The target is [ribosomal protein bS18]-alanine N-acetyltransferase from Francisellaceae.

Target sequence: MQISKAQLTDLQALIDLENSTFSSDKISRKQFTYNINKQKYFFVAKIQDSLAGYILCFEYKKTIRVYSLAVSKNYQGQGIGKKLLEYILNNSDKNISLEVNTNNLIAISLYQKLGFEINKQINNYYENGDNAYKMLLRRKY

Starting minibinder: MIEGMTDEEKMARFKELFVKKKKGELTPEEEAVFEAILDYFVFENKGLTLRKPNFPTKADAEETNAQ

Predicted complex (target, then binder):
């Protein structure tokens, strides 16, 4: 498995993964193109040149916000989601934030194990009315 | 300790243990089961998808970047 910065040559594979992973709020071709060119923290995981997953983050002055994390169903069973998140942790020194569905106990538990703490609840965050936790990882000096 | 459990059974047990963990009530044996189920689902990449429901527009991104 190789993790590298997203490139325009990944564009169609990213679109295909997005369509197979999400039913709503999909990142468009235009948005993927913009963020490939714009974001310092947009990485893909590949296995034998096939796109296995991606992580897209927005960088702010003091914080990196994980916006989207997706892993191909064809490459499950290799811990790729955790590895992509760890890559962000290991390749920055900023605080990291994310939003996660309050019902996603697996993700919440993983993030807590990695040092994230629940900062607040955001009600009706998702289209279906589900709530999110905003979670924050604070860096040590 | 989780051998022979379906994914549905693992998740049901995990939810139960999650509640106990929040209360600080896990025994060492229950902690081991909790961690085994967590490691299983993390390794399988089940439930690790993240998405904000509305992709930030250019204006939304600029507002957030002002911090």
């Amino acid at each position: 498995m190789q993790i590298s910065k997203a490139q325009l040559t990944d564009l169609q594979a990213l679109i295909d993964l997005e369509n197979s992973t999400f039913s709503s709020d999909k990142i468009s071709r235009k948005q993927f193109t913009y963020n490939i060119n714009k974001q310092k923290y947009f990485f893909v995981a590949k296995i034998q040149d096939s796109l296995a997953g991606y992580i897209l983050c927005f960088e702010y002055k003091k914080t990196i916000r994980v916006y989207s994390l997706a892993v191909s169903k064809n490459y499950q069973g290799q811990g790729i989601g955790k590895k992509l998140l760890e890559y962000i942790l290991n390749n920055s020194d900023k605080n990291i934030s994310l939003e996660v569905n309050t019902n996603n106990l697996i993700a919440i538990s993983l993030y807590q194990k990695l040092g994230f703490e629940i900062n607040k609840q955001i009600n009706n965050y998702y289209e279906n009315g589900d709530n999110a936790y905003k979670m924050l990882l604070r860096r040590k000096y | 300790m989780i051998e022979g459990m379906t994914d549905e059974e693992k998740m049901a047990r995990f939810k139960e243990l999650f509640v106990k963990k929040k209360k600080g009530e896990l025994t060492p044996e229950e902690e081991a089961v909790f961690e085994a189920i967590l490691d299983y689902f993390v390794f399988e990449n089940k439930g690790l998808t993240l998405r904000k429901p509305n992709f930030p527009t250019k204006a939304d991104a600029e507002e957030t970047n002002a911090q």

All structures and binding effects here are computed rather than measured, and may be mistaken.

## Mutant 1

With phenylalanine 41 to tryptophan and leucine 50 to valine, does the binder hold the target more tightly or more loosely than the starting design?

Far more loosely, the prediction says, so the starting design remains the running best. Originally, the binder's Phe41 rests on target Ile106, while its loop residue Leu50 nestles among target Leu69, Leu98, Val100 and Tyr111. The mutant cannot be placed reliably. Tryptophan may crowd its site, or valine may fall short of its hydrophobic partners.

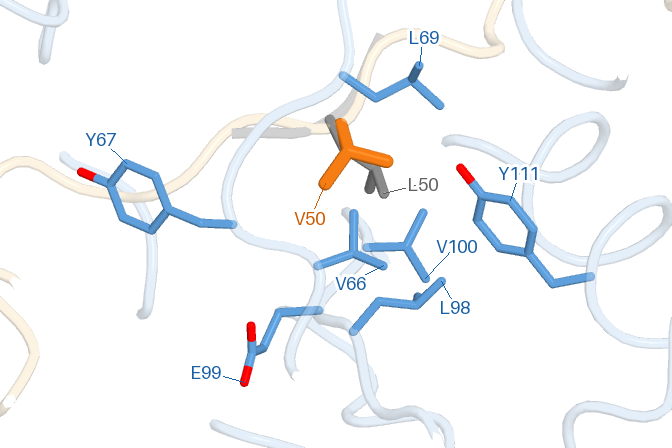
Leucine 50 to valine, with the old side chain gray, the new one orange, and target residues including Leu69, Leu98 and Tyr111 blue. In every panel, a dashed line is a polar contact in that particular model; only those that persist from model to model count as bonds in the text.

## Mutant 2

If we change the binder's proline 56 to lysine, does binding go down?

No, predicted binding holds about steady, and the running best is unchanged. The loop proline lies against target Phe58 and Tyr67, whereas lysine only grazes target Glu127. Gains elsewhere, including a salt bridge from binder Lys52 to target Glu18, may offset the lost packing.

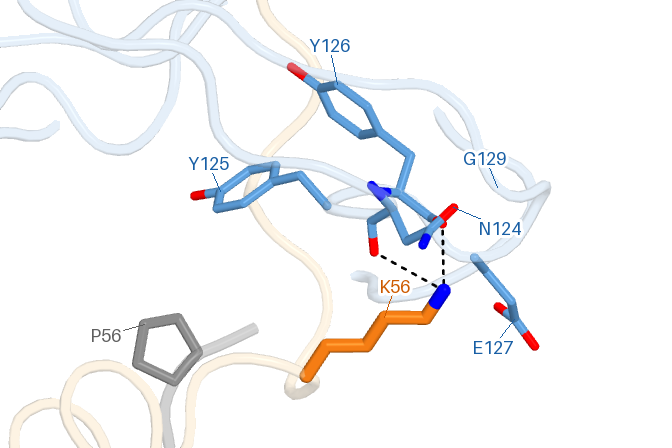
Proline 56 to lysine near target Tyr125, Tyr126 and Glu127, with the old binder laid onto the new pose.

## Mutant 3

Would phenylalanine 14 to tyrosine and glutamate 35 to isoleucine give the binder a firmer hold?

No, its modelled hold is much weaker, and neither is kept. Phe14, in the binder's first helix, sits against target Leu105, Ile106 and Ser109, while Glu35, in its second, pairs with target Lys113. No dependable complex emerges. Burying a hydroxyl or removing the salt bridge could each be costly.

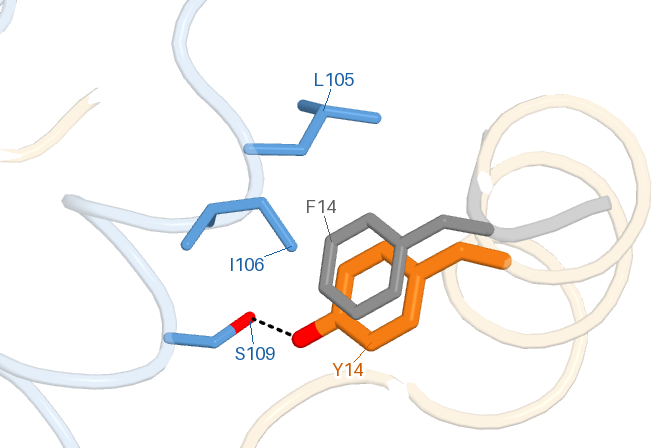
Phenylalanine 14 to tyrosine beside target Leu105, Ile106 and Ser109.

## Mutant 4

How does changing the binder's leucine 38 to threonine alter the interaction?

The predicted interaction is greatly diminished, so leucine stays. From the second helix it covers target Ile106 and Ser109, and with threonine the binder's placement becomes uncertain. This lone substitution suggests that a short, polar side chain, also less suited to a helix, cannot sustain that packing.

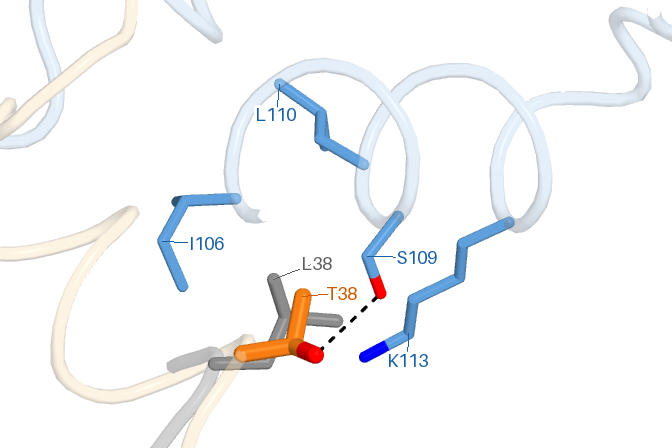
Leucine 38 to threonine beside target Ile106, Ser109 and Leu110.

## Mutant 5

Does a binder with leucine 50 to tyrosine and phenylalanine 55 to tryptophan bind more tightly or more loosely than the running best?

More tightly, by prediction, and it becomes the running best. The binder's Tyr50 keeps the backbone hydrogen bonds to target Ser68 and Leu69, trading leucine's hydrophobic contacts for packing along target Val66 to Ser68 and hydrogen bonds to Val66 and Glu99. Further along the loop, Trp55 retains target Gln31, Phe58 and Tyr67 and adds Asn35, but loses Ile27, Leu56 and a backbone bond to Tyr67. Either larger side chain may fit better, but their effects cannot be separated.

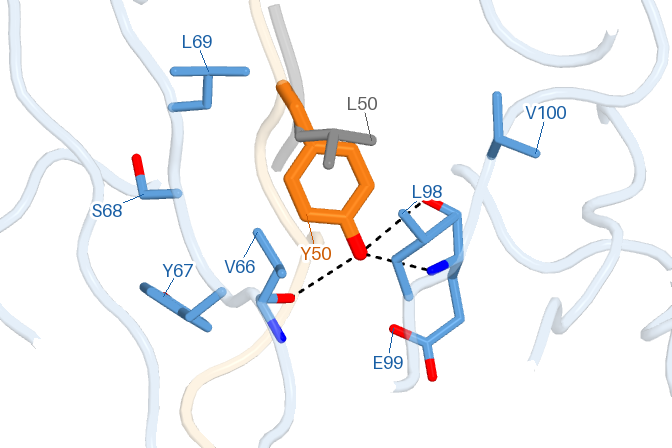
Leucine 50 to tyrosine among target Val66, Ser68, Leu69 and Glu99.

## Mutant 6

If the binder takes phenylalanine 14 to glutamate and phenylalanine 34 to glycine, does binding go down?

Yes, computed binding drops steeply, and both are discarded. The mutant has no trustworthy bound arrangement. Glutamate would put a charge against the target's hydrophobic Leu105 and Ile106. Binder Phe34 only brushes target Ser109, but glycine could loosen the second helix.

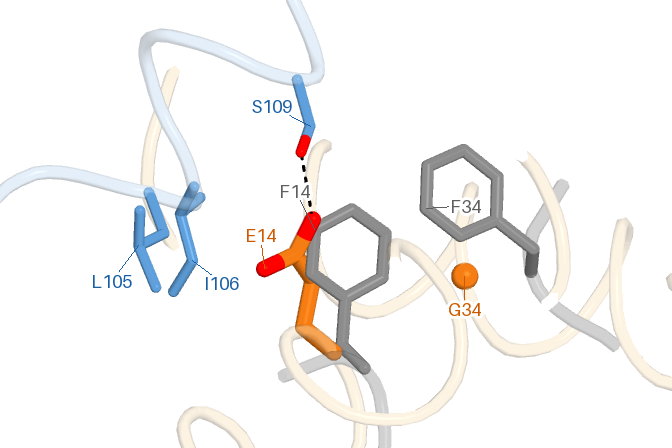
Phenylalanine 14 to glutamate and phenylalanine 34 to glycine, with target Leu105, Ile106 and Ser109.

## Mutant 7

Would the binder hold on more firmly with arginine 51 to phenylalanine and tryptophan 55 to valine?

No, it is expected to hold less firmly, and the running best stands. The loop's Arg51 forms a salt bridge with target Glu18, hydrogen bonds with target Asp25, Tyr54 and Ser68, and lies against target Phe22, Ile27 and Tyr67. Phenylalanine cannot supply that polar network and makes only glancing contact. Valine finds no stable partner, and the binder shifts. Both losses plausibly contribute.

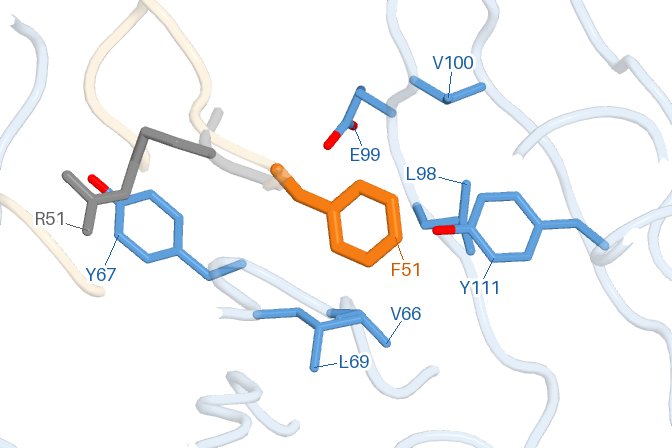
Arginine 51 to phenylalanine, with target Tyr67, Leu69 and Glu99.

## Mutant 8

What does changing the binder's lysine 52 to alanine do to the interaction?

The modelled interaction is enhanced, and alanine joins Tyr50 and Trp55 in the running best. This loop lysine sits close to target Arg65, another positive charge. Alanine gives up a hydrogen bond to target Tyr125 but preserves packing and backbone pairing with target Tyr67. Relief of repulsion probably outweighs the lost contacts.

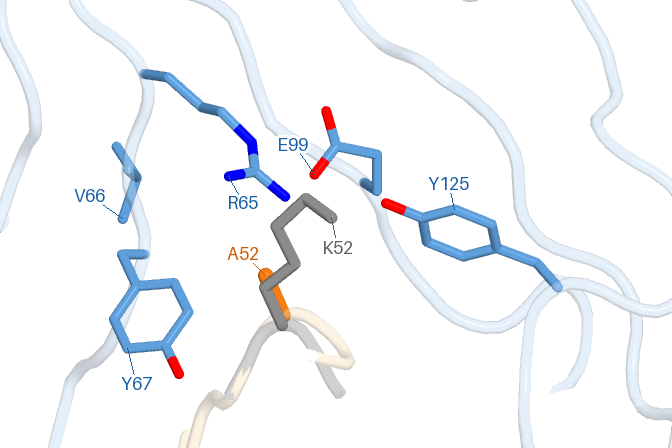
Lysine 52 to alanine beside target Arg65, Tyr67 and Tyr125.

## Mutant 9

Is binding tighter or looser after changing the binder's arginine 51 to methionine and proline 56 to tryptophan?

Much looser in the prediction, so neither carries forward. Methionine still touches target Phe22 and Ile27 but forfeits the salt bridge to Glu18 and arginine's hydrogen bonds. Tryptophan reaches target Phe58, where the running best's proline only skims target Tyr60 and Arg65. The missing polar network is a likely cause, though replacing proline may also unsettle the loop.

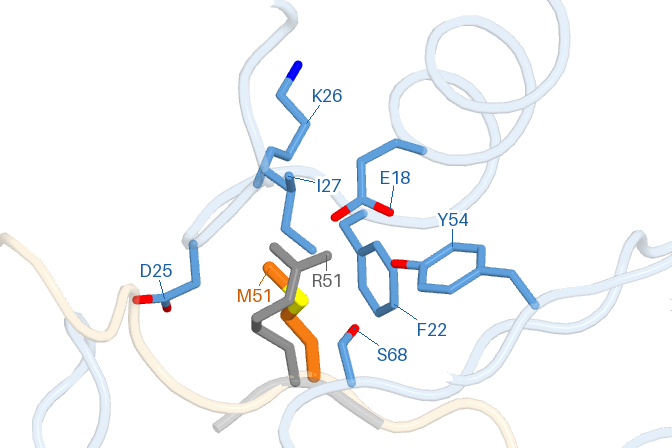
Arginine 51 to methionine among target Glu18, Phe22, Asp25 and Ile27.

## Mutant 10

If we introduce glutamate 44 to proline and alanine 52 to tyrosine into the binder, does binding fall?

Yes, predicted binding falls sharply, and both are dropped. Glu44, at the end of the second helix, hardly meets target Gln76 and Gly77. In the mutant the binder moves, bringing proline against target Thr21 and Phe22, while tyrosine loses alanine's backbone pairing with target Tyr67. Proline may distort the helix, or tyrosine may be too bulky.

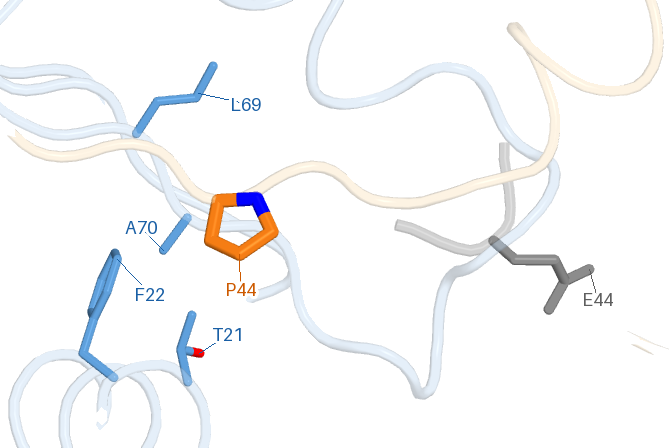
Glutamate 44 to proline near target Thr21 and Phe22, with the old binder superimposed on the new pose.

## Mutant 11

Would phenylalanine 43 to proline and threonine 64 to aspartate strengthen the binder's grip?

No, the computed grip weakens, leaving the running best in place. The binder's Phe43 rests on target Gly77 and Gln78 and pairs with the backbone of target Gln78 and Gly79. Proline, which lacks an amide hydrogen, keeps none of this. In the third helix, aspartate retains threonine's packing and adds hydrogen bonds to target Lys61, Lys62 and Thr63, apparently without compensating.

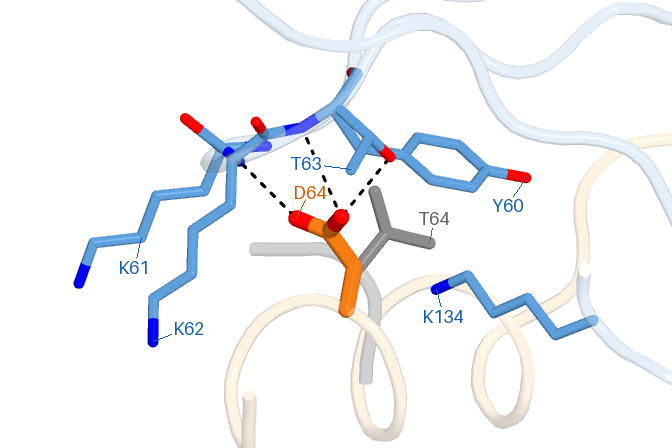
Threonine 64 to aspartate beside target Tyr60, Lys61, Lys62 and Thr63.

## Mutant 12

How does the binder substitution asparagine 45 to aspartate affect the interaction?

It leaves the predicted interaction about the same, and asparagine stays. This loop residue touches target Val71 and hydrogen bonds to the backbone of target Gly81. Aspartate adds bonds to the target backbone at Gly77, Gly79 and Ile80. Backbone amides suit a carboxylate, but the cost of stripping water from its charge may cancel the benefit.

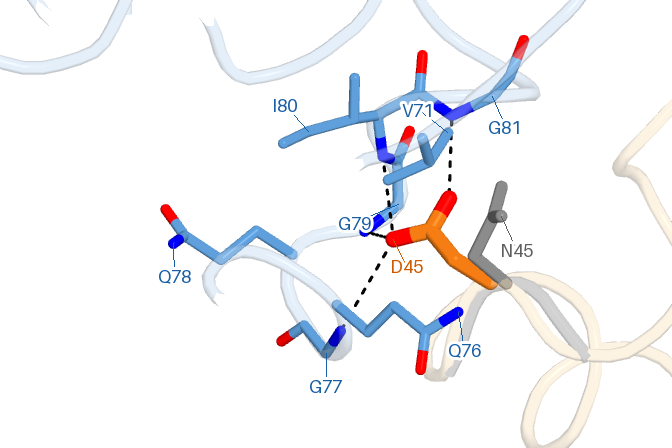
Asparagine 45 to aspartate beside target Val71 and Gln76 through Gly81.

## Mutant 13

With glycine 47 to serine and proline 53 to glutamate, does the binder attach more tightly or more loosely?

Far more loosely, as modelled, and neither loop substitution survives. Serine keeps glycine's backbone bond to target Asn104 and adds contact with Ile106. Glutamate, like proline, lies on target Tyr125 and Tyr126, but brings its charge near the target's acidic Asp25 and Glu127. Repulsion is plausible, as is strain from replacing a flexible glycine.

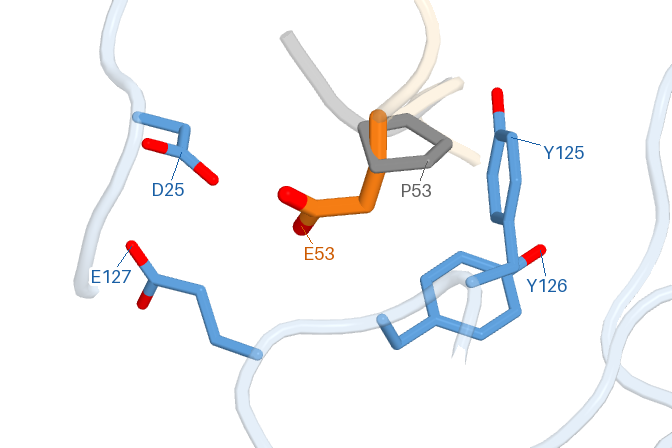
Proline 53 to glutamate among target Asp25, Tyr125, Tyr126 and Glu127.

## Mutant 14

Does binding decline if we change the binder's tyrosine 50 to leucine and arginine 51 to tryptophan?

Yes, it is predicted to decline, so the running best remains. Leucine keeps the backbone pairing with target Leu69 but loses hydrogen bonds to target Val66, Ser68 and Glu99. Tryptophan meets target Phe22, Asp25 and Tyr126 without replacing the salt bridge to Glu18. This fits the earlier losses on replacing arginine, although it does not isolate that substitution.

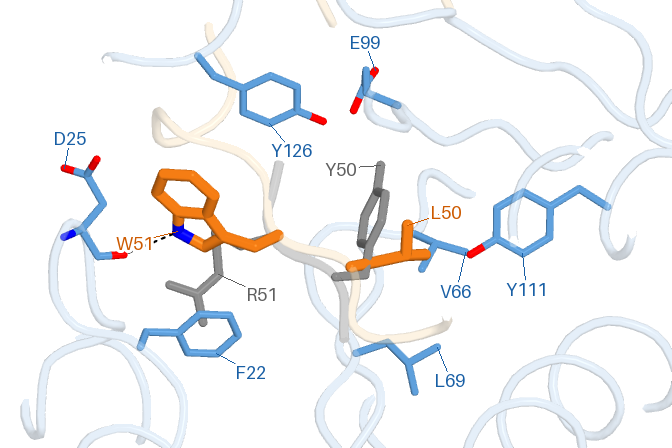
Tyrosine 50 to leucine and arginine 51 to tryptophan, with target Phe22, Asp25, Leu69 and Tyr111.

## Mutant 15

Given leucine 48 to phenylalanine and proline 53 to arginine, would the binder hold more firmly?

No, less firmly according to the prediction, and both are set aside. At loop position 48, phenylalanine keeps target Leu110 and exchanges Ala107 for Leu69 and Tyr111. Arginine retains proline's partners and adds hydrogen bonds to target Tyr125. These contacts do not readily explain the decline, though binder Tyr50 loses its backbone bond to target Ser68.

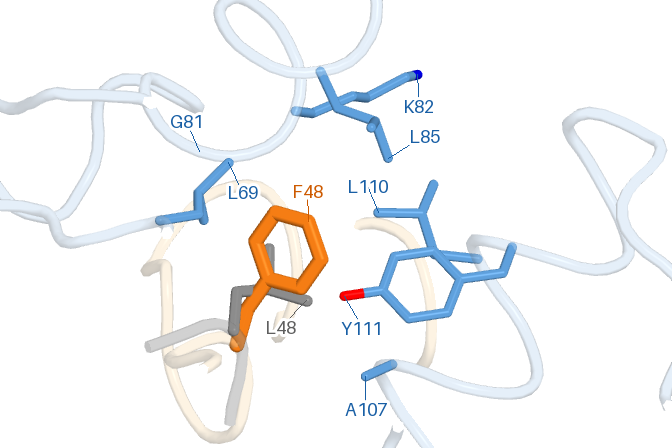
Leucine 48 to phenylalanine among target Leu69, Ala107, Leu110 and Tyr111.

## Mutant 16

How do alanine 52 to glycine and proline 53 to lysine alter the binder's interaction with the target?

The computed interaction is diminished, and neither is adopted. Glycine preserves backbone pairing with target Tyr67 but lacks alanine's packing there. Lysine stays against target Tyr125 and gains a backbone bond to it, while losing Tyr126. Less packing and a floppier loop could both contribute.

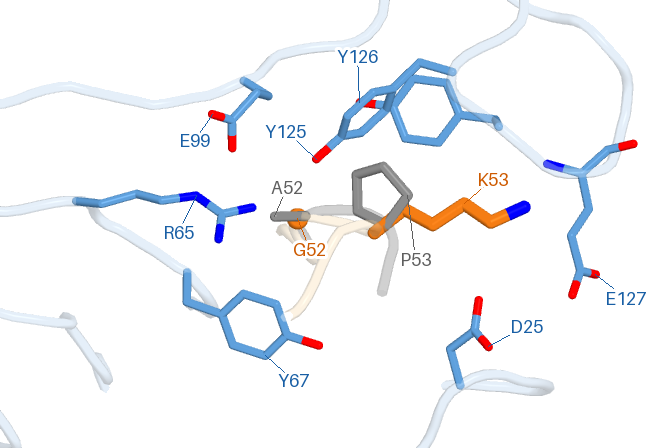
Alanine 52 to glycine and proline 53 to lysine, with target Tyr67, Tyr125 and Tyr126.

## Mutant 17

Does a binder with glutamate 44 to arginine and tyrosine 50 to leucine bind more tightly or more loosely than the running best?

More tightly, by prediction, and both substitutions are kept. Arginine, like glutamate, only grazes target Gln76 and Gly77. Leucine gives up tyrosine's hydrogen bonds to target Val66 and Glu99 but retains its packing and backbone bonds along target Val66 to Leu69. The binder's Phe43 and Asn45 gain contacts with target Gly79 and Gln76, respectively. That may help, but the contacts do not settle which substitution is responsible.

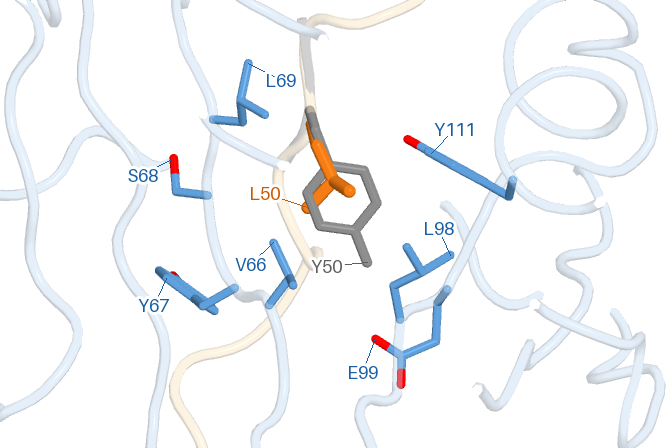
Tyrosine 50 to leucine beside target Val66, Tyr67, Ser68 and Leu69.

## What the target wants

Mutant 17 is the best overall, predicted to bind far better than the start. It differs by glutamate 44 to arginine, lysine 52 to alanine and phenylalanine 55 to tryptophan.

Final sequence: MIEGMTDEEKMARFKELFVKKKKGELTPEEEAVFEAILDYFVFRNKGLTLRAPNWPTKADAEETNAQ

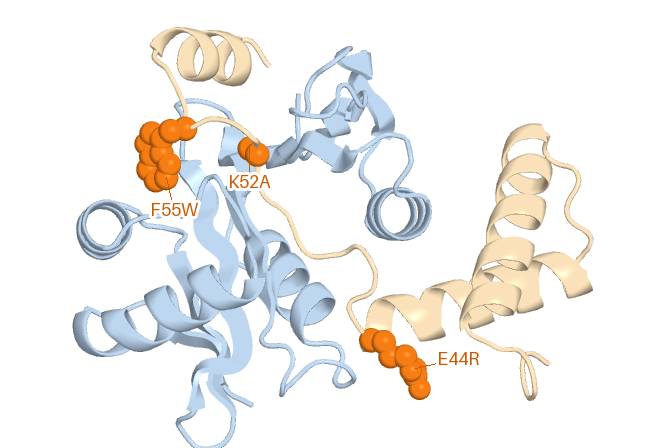
The final complex, with the target pale blue, the binder pale orange, and side chains that differ from the start as orange spheres.

The predictions favor a hydrophobic helical face, including binder Phe14, Leu38 and Phe41, against the target helix around Ile106, with binder Glu35 and Asp39 opposite target Lys113. The clearest evidence is for Leu38. Binder position 43 appears to need a backbone able to pair with target Gln78 and Gly79.

In the binder's loop, they favor leucine or tyrosine at 50 along the target strand, arginine at 51 for target Glu18, small, neutral alanine at 52 near target Arg65, proline at 53 against target Tyr125 and Tyr126, and a large aromatic at 55. Aspartate at 45 and lysine at 56 are tolerated.

They disfavor threonine at binder position 38 and lysine at 52. With less certainty, because the substitutions come in pairs, they also argue against polar groups at 14, proline at 43 or 44, valine at 50, tyrosine or glycine at 52, and replacing Gly47, Leu48, Arg51 or Pro53.